# Designing a minibinder for an archaeal TRASH domain protein

A tryptophan, with its broad, flat ring system, stands in a loop of our target, a TRASH domain-containing protein from Archaea. All structures and binding outcomes here come from computer prediction, and none has been tested at the bench.

Target sequence: MKRNYDGCALCDATWGDYWREVEGERMFFCCSICADAFENMVKRVKKETGWGKIDSISIEGNYSRGRDCVATNGKEKVEFFFRHEDGIITEFRVKNQGTKPVP

Starting binder, 87 residues: DLLFKKLAKLALKEAYKGPITSPKGKPLPDTIKVKNITEVLLREEPEGIRVYLFFEYEKGGKDKSAAYEFIAYKNSEFYKEIKKLLQ

Computed backbone of the complex, before any changes:
């Protein structure tokens, strides 16, 4: 799964040494709570979209304001917002869903 | 409140000290200037207290948020100070 951050997959922090298998790939996280939040967000995207896989996720924002995200499965995209507390999704809103424009 | 402020200050000081108190062995880089500590989570474990420090910092002119996770081992001064604050 392609991501917009080189560091922690959720917040781009450079410290920590937490690793999880997500969408068939090992992903780096700064802490176990960010890892939990990311895994739960992925599960929620699949539930809301019915997708079998996710090809990419782009994450913006921060913990305090919440995260504005775009995910794709190669043919479709979804724009969504989420918040978490302690890794548990507390807010999740689909903003847009449609066919991904081909570059 | 005052308890949160004392705990946050203690946890931040320990995060900069680095690997002796961290299960993953890397200190919070001193180039990271913490602007605001938003939360400190404590979870009891057999070997001590797992501490999650949530904070905001600035990088490249942008506001970012992150967390730092480490353990206050039962035989450490950090653990004793946490317990003292929680009394």
């Amino acid at each position: 799964m392609k991501r917009n951050y080189d560091g922690c997959a959720l917040c781009d922090a450079t410290w920590g040494d937490y690793w999880r298998e997500v969408e068939g790939e090992r992903m780096f996280f700064c802490c176990s709570i960010c890892a939990d939040a990311f895994e739960n967000m992925v599960k929620r995207v699949k539930k809301e979209t019915g997708w079998g896989k996710i090809d990419s996720i782009s994450i913006e924002g921060n913990y305090s304001r919440g995260r504005d995200c775009v995910a794709t499965n190669g043919k479709e995209k979804v724009e969504f917002f989420f918040r978490h507390e302690d890794g548990i999704i507390t807010e999740f809103r689909v903003k847009n869903q449609g066919t991904k424009p081909v570059p | 409140d005052l308890l949160f402020k004392k705990l946050a200050k203690l946890a931040l000081k320990e995060a900069y000290k680095g690997p002796i108190t961290s299960p993953k062995g890397k200190p919070l880089p001193d180039t990271i200037k913490v602007k605001n500590i938003t939360e400190v989570l404590l979870r009891e474990e057999p070997e001590g207290i797992r501490v999650y420090l949530f904070f905001e910092y600035e990088k490249g002119g942008k506001d970012k948020s992150a967390a730092y996770e480490f353990i206050a081992y039962k035989n450490s001064e950090f653990y004793k100070e946490i317990k003292k604050l929680l009394q």

That tryptophan is the target's Trp15, which the binder meets with a loop and its second and third strands. Nearby on the target lie Tyr18, Ser32 and Ile33 in a helix, a loop spanning Asn62 to Ser64, and Asp86. Each design mutates the incumbent, the best binder so far, and is compared with it.

## Around the tryptophan

What follows from mutating tyrosine 57 to leucine, alanine 67 to valine and tyrosine 68 to glutamate? Both tyrosines rest against the target's Trp15, while Ala67 hydrogen-bonds to it through the backbone and touches Cys31. This design is expected to be a far weaker binder. Val67 keeps those contacts, but the pose shifts and Leu57 and Glu68 only graze Trp15. Losing the aromatic rings is a plausible cause, though none of the mutations is isolated.

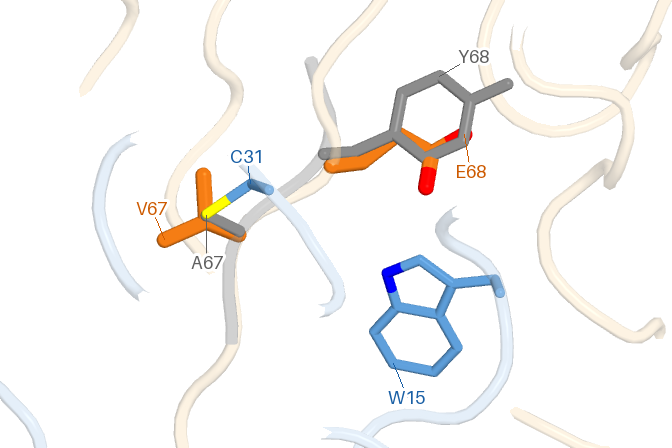
Alanine 67 to valine and tyrosine 68 to glutamate near Trp15 and Cys31, with old side chains gray, new ones orange and target residues blue. These views use one predicted model apiece and draw its polar contacts as dashes; the discussion ignores those that don't recur across predictions.

How does the binder take lysine 24 to arginine, isoleucine 32 to proline and arginine 43 to glutamate? Lys24 lies against the target's Asp17 and Tyr18, Ile32 meets Trp15, and Arg43 brushes Ile33 and Asp86. The trio is predicted to diminish binding sharply. No reliable pose emerges, so the contacts cannot explain it, although proline could distort the binder's loop.

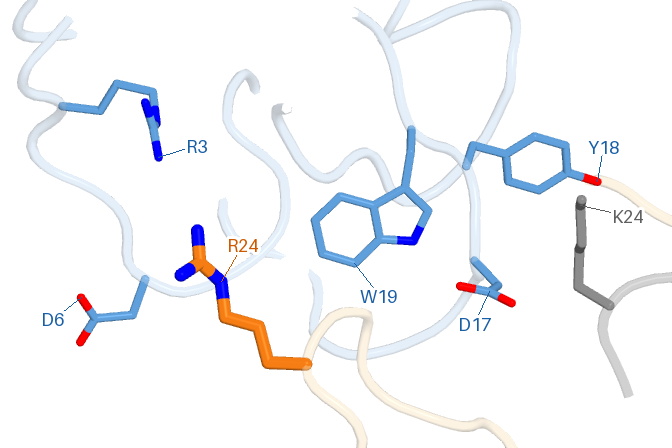
Lysine 24 to arginine, overlaid on the earlier pose, near the target's Asp17 and Tyr18.

What about isoleucine 32 to asparagine alone? Ile32 sets a hydrocarbon side chain against the target's Trp15. The result is expected to be a weaker binder. Asn32 finds no lasting contact, though the binder's Lys26 now reaches the target's Thr14. A polar amide probably covers the tryptophan less well.

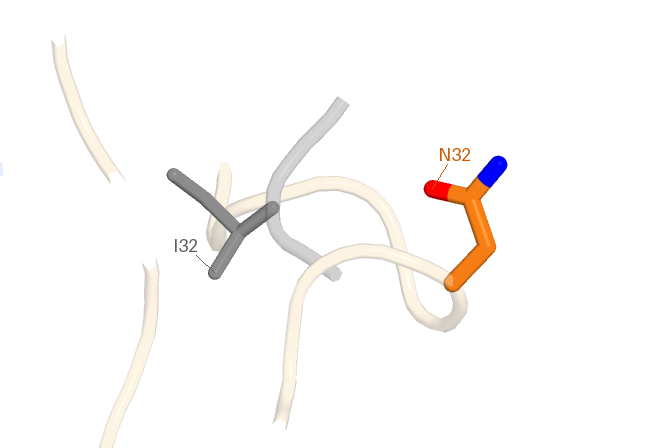
Isoleucine 32 to asparagine, with the old binder overlaid on the new pose and no target residue close enough to draw.

## The helix and the loops beside it

What does tyrosine 52 to leucine do? Tyr52 hydrogen-bonds to the target's Ser32 and leans on Ile33. The mutation is predicted to diminish binding greatly. Leu52 still touches Ile33 but makes no hydrogen bond. Both hydroxyl and ring are gone, and the smaller, branched side chain may fit this surface poorly.

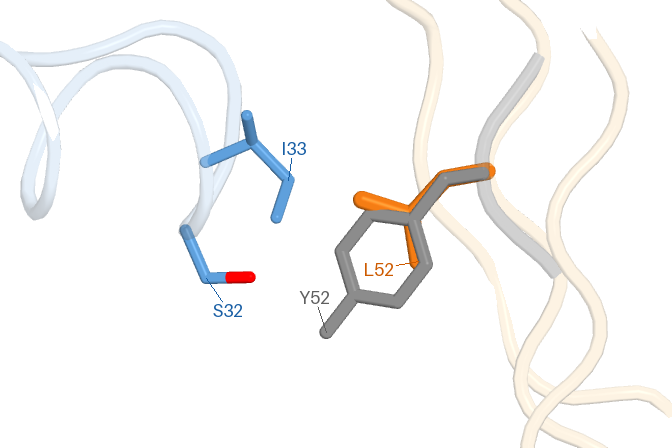
Tyrosine 52 to leucine beside the target's Ser32 and Ile33.

How do phenylalanine 54 to arginine, lysine 64 to glutamate and glutamate 69 to proline fare together? Phe54 contacts the target's Ile33, Lys64 forms a salt bridge with Asp12, and Glu69 hydrogen-bonds to Tyr18 and Ser32. A much weaker binder is expected, and its placement is too uncertain to read contacts from. Proline can neither supply glutamate's hydrogen bonds nor sit easily in a strand, but either charge change could also be responsible.

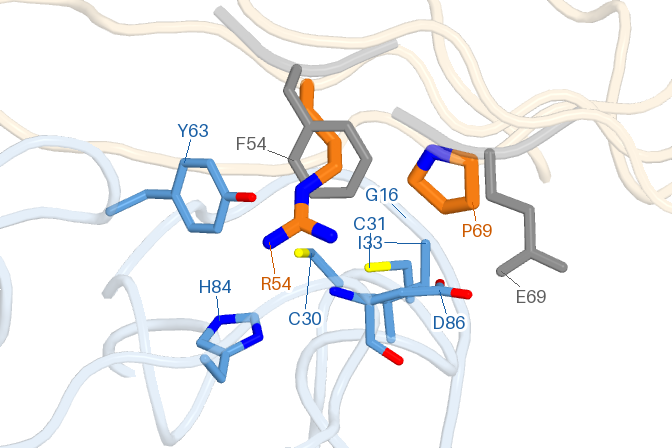
Glutamate 69 to proline and phenylalanine 54 to arginine, with target residues including Cys31, Ile33 and Tyr63.

What comes of leucine 28 to isoleucine, phenylalanine 55 to tyrosine and serine 65 to glutamine? Leu28 and Phe55 flank the target's Trp15, while Ser65 hydrogen-bonds to Arg67 and the backbone of Tyr63. These mutations are predicted to diminish binding severely, leaving no dependable pose. Modest changes of shape may disturb a close fit, but the culprit is unknown.

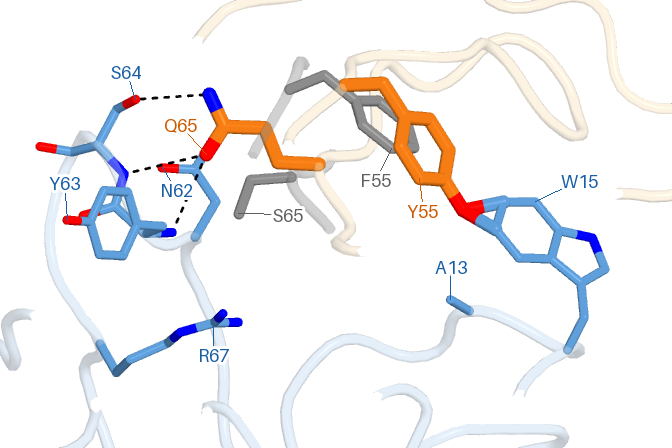
Serine 65 to glutamine and phenylalanine 55 to tyrosine near the target's Trp15, Tyr63 and Arg67.

And tyrosine 52 to phenylalanine, lysine 59 to glutamate and serine 65 to aspartate? Tyr52 meets the target's Ser32 and Ile33, Lys59 skims Thr14, and Ser65 engages Tyr63 and Arg67. This design is expected to be a stronger binder, and it becomes the incumbent with all three mutations. Asp65 nestles against Asn62 and Tyr63, hydrogen-bonding to the backbone of Tyr63 and Ser64 and to the Ser64 side chain. Glu59 has no stable partner, and the binder loses its Lys64 salt bridge and Ala67's contact with the target's Cys31. Phe52 stays on Ile33 without bonding to Ser32, suggesting that the ring matters more than the hydroxyl. The credit cannot yet be divided.

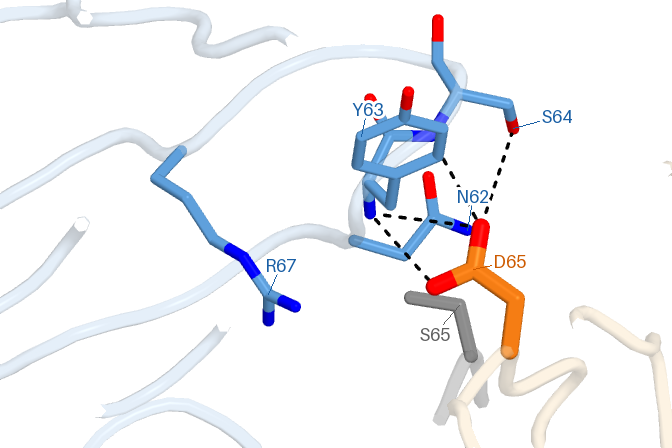
Serine 65 to aspartate beside the target's Asn62, Tyr63, Ser64 and Arg67.

What happens with glutamate 39 to arginine? Glu39, on the binder's first strand, sits near the target's Asp86, which is also negative. The mutation is predicted to boost binding, and this design takes over as incumbent. Arg39 forms a salt bridge with Asp86, so repulsion has apparently become attraction.

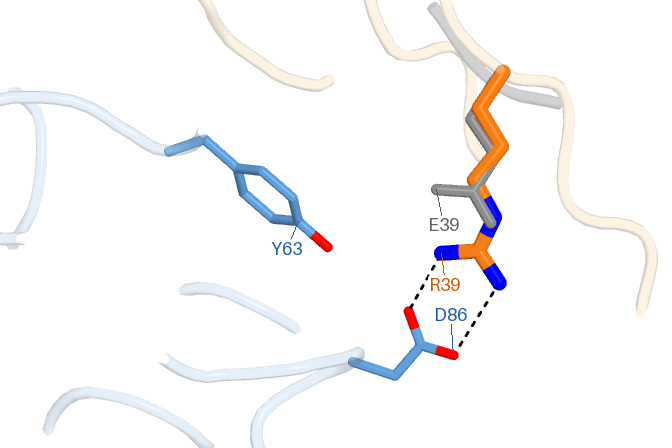
Glutamate 39 to arginine near the target's Asp86 and Tyr63.

## The central strands

Where do leucine 28 to isoleucine, phenylalanine 52 to glutamate and tyrosine 68 to histidine lead? Leu28 and Tyr68 border the target's Trp15, and Phe52 covers Ile33. The design is expected to be a far weaker binder. Ile28 and His68 still reach Trp15, Glu52 touches Cys31 and Ile33, and new hydrogen bonds form to the target's Gly16 and Tyr18. A charge against nonpolar Ile33 may be costly, though the other mutations could contribute.

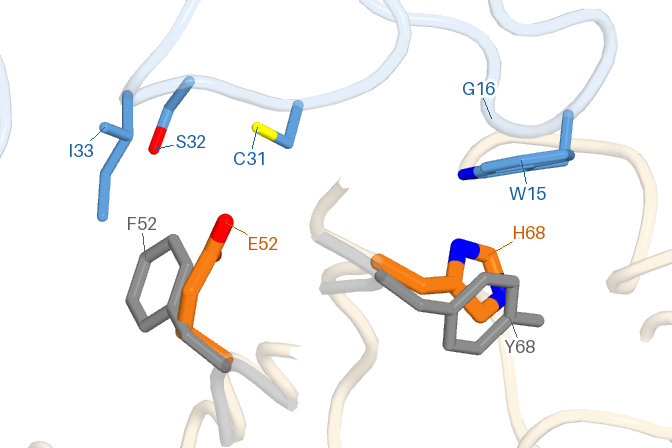
Phenylalanine 52 to glutamate and tyrosine 68 to histidine near the target's Trp15, Cys31 and Ile33.

What is the effect of alanine 66 to leucine? Ala66 puts just a methyl group against the target's Trp15. The change is predicted to diminish binding markedly. Leu66 also reaches Cys11 and Ala13, but the binder's Ala67 loses its backbone hydrogen bond to Trp15. The added bulk probably pushes the strand away.

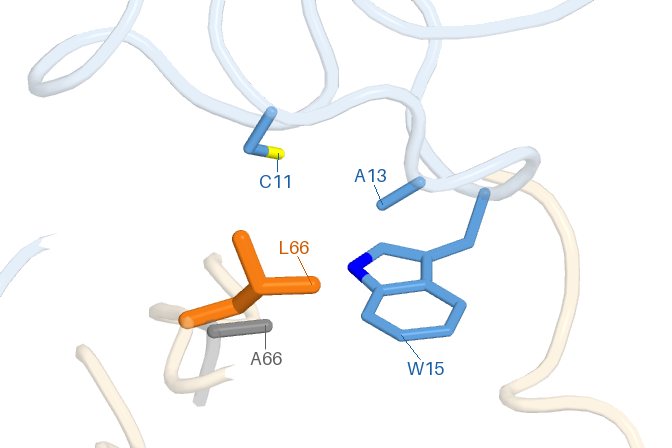
Alanine 66 to leucine among the target's Cys11, Ala13 and Trp15.

What if we mutate aspartate 65 to serine, its starting identity? Asp65 engages the target's loop from Asn62 to Ser64. The reversion is expected to give a weaker binder. Ser65 retains only the hydrogen bond to Tyr63's backbone. This isolates aspartate's contribution, which likely comes from a carboxylate accepting hydrogen bonds along the loop.

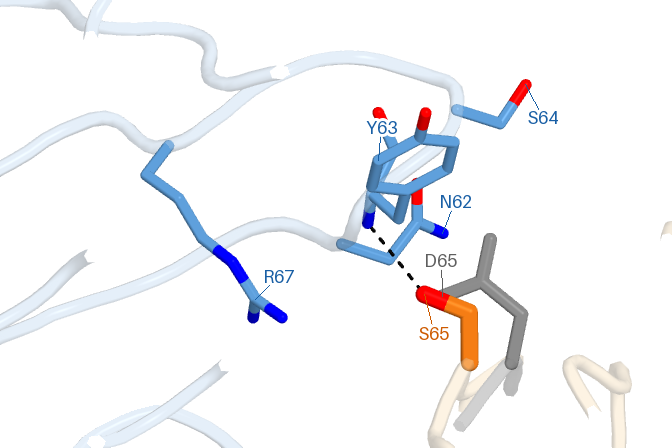
Aspartate 65 to serine beside the target's Asn62, Tyr63 and Ser64.

## The rim and the binder's loop

How do lysine 24 to glutamate, proline 27 to valine and leucine 41 to isoleucine play out? All make only glancing contact with the target: Lys24 with Asp17, Pro27 with Trp15, and Leu41 with Ile33 and Asp86. Together they are predicted to diminish binding. Val27 and Ile41 remain marginal, while Glu24 brings a negative charge near Asp17. That repulsion may outweigh new hydrogen bonds from the binder's Ser22 and Lys26.

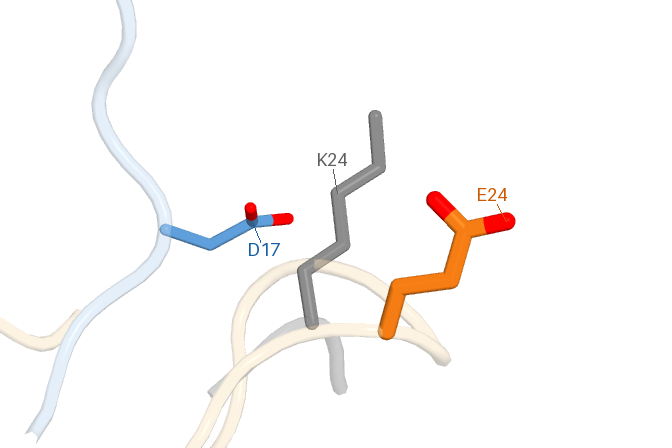
Lysine 24 to glutamate near the target's Asp17, with the old binder overlaid on the new pose.

What about arginine 39 to glutamate, glutamate 58 to aspartate and aspartate 65 to serine? Arg39 pairs with the target's Asp86, Glu58 has no regular partner, and Asp65 holds the loop around Tyr63. Expect a much weaker binder. Glu39 again faces a like charge, Ser65 lacks the bonds to Ser64, and Asp58 stays unengaged. Despite contacts gained elsewhere, the loss fits the separate results at positions 39 and 65.

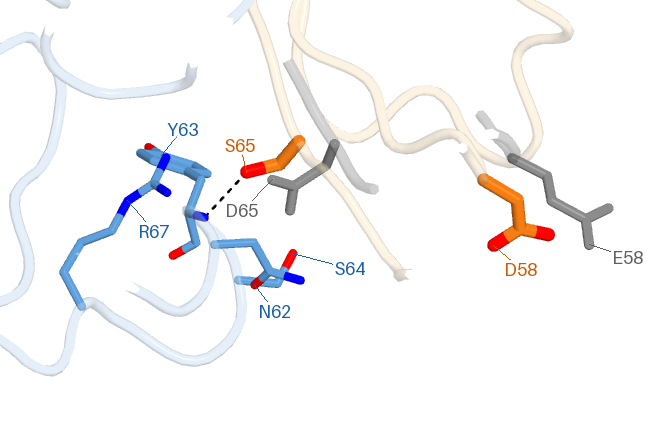
Aspartate 65 to serine and glutamate 58 to aspartate, with the target's Asn62, Tyr63, Ser64 and Arg67.

What do lysine 24 to tyrosine, leucine 28 to valine and arginine 50 to methionine bring? Lys24 and Arg50 graze the target's Asp17 and Tyr18 respectively, and Leu28 rests on Trp15. The combination is predicted to diminish binding steeply. Tyr24 stays peripheral and Met50 makes no consistent contact. Val28 still meets Trp15, but the binder's Ile32 no longer does, hinting that the loop's cover has loosened.

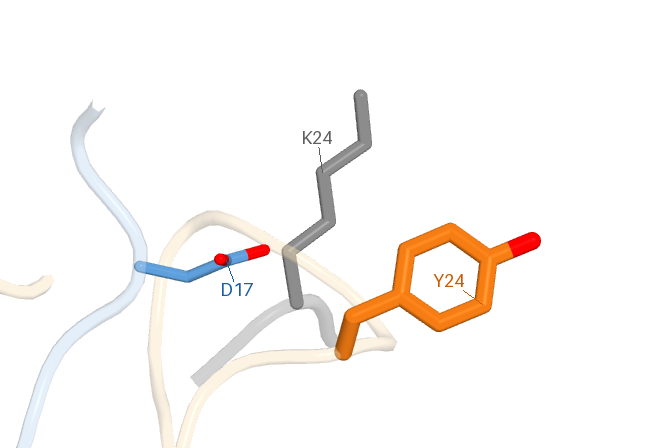
Lysine 24 to tyrosine near the target's Asp17, with the old binder overlaid on the new pose.

How does lysine 17 to glutamate compare? Lys17, in the binder's first helix, has no lasting contact with the target. Predicted binding is essentially unchanged, and the incumbent stays. Glu17 is equally uninvolved, which probably explains why reversing the charge matters so little.

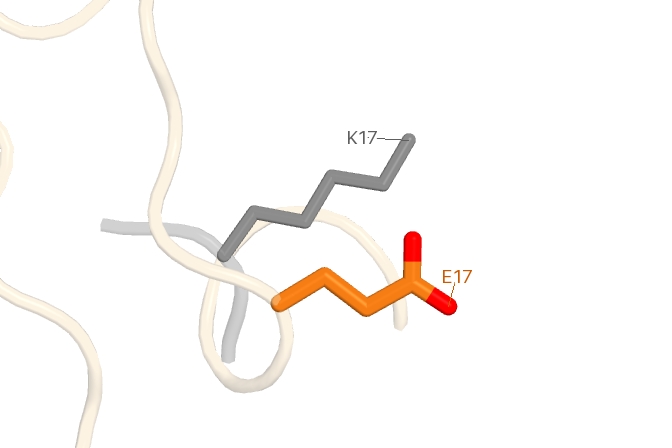
Lysine 17 to glutamate, with no target residue close enough to draw.

What does leucine 28 to alanine do? Leu28 extends from the binder's loop onto the target's Trp15. This design is expected to be a weaker binder. Ala28 seems too short to keep that contact, and gains elsewhere, including a salt bridge from the binder's Lys24 to the target's Asp6, apparently do not compensate.

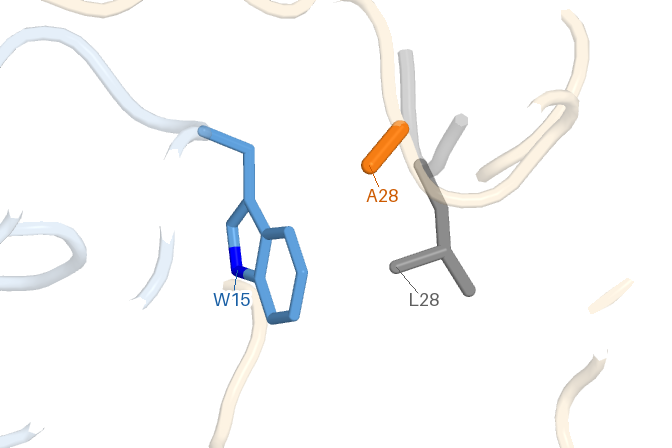
Leucine 28 to alanine beside the target's Trp15.

## What this target wants

The best design carries glutamate 39 to arginine, tyrosine 52 to phenylalanine, lysine 59 to glutamate and serine 65 to aspartate. It is expected to be a far stronger binder than the start, and its interface is modelled with confidence.

Final sequence: DLLFKKLAKLALKEAYKGPITSPKGKPLPDTIKVKNITRVLLREEPEGIRVFLFFEYEEGGKDKDAAYEFIAYKNSEFYKEIKKLLQ

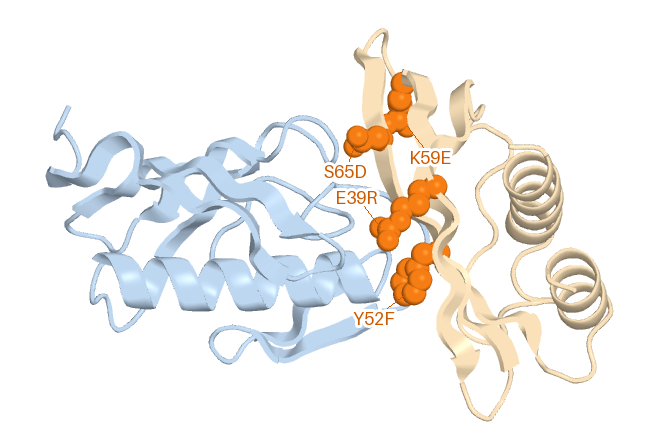
The final complex, with the target pale blue, the binder pale orange and side chains that differ from the start as orange spheres.

The predictions favor a close, hydrophobic enclosure for the target's Trp15. On the binder, that means sizeable aliphatic side chains at 28 and 32, and a small one at 66 that lets Ala67 make its backbone hydrogen bond. Pro29, Phe55, Tyr57 and Tyr68 complete the enclosure, though none was tested alone.

Beyond the tryptophan, the predictions favor an aromatic ring at binder position 52 against the target's Ile33, aspartate at 65 for the loop around Tyr63, and arginine at 39 opposite Asp86. The binder's Glu69 also hydrogen-bonds to the target's Tyr18 and Ser32, and Phe54 rests on Tyr63, but their separate worth is untested.

The predictions argue against bulk at 66, shortened or polar side chains at 28 and 32, leucine at 52, and negative charge facing the target's Asp86 or, less certainly, Asp17.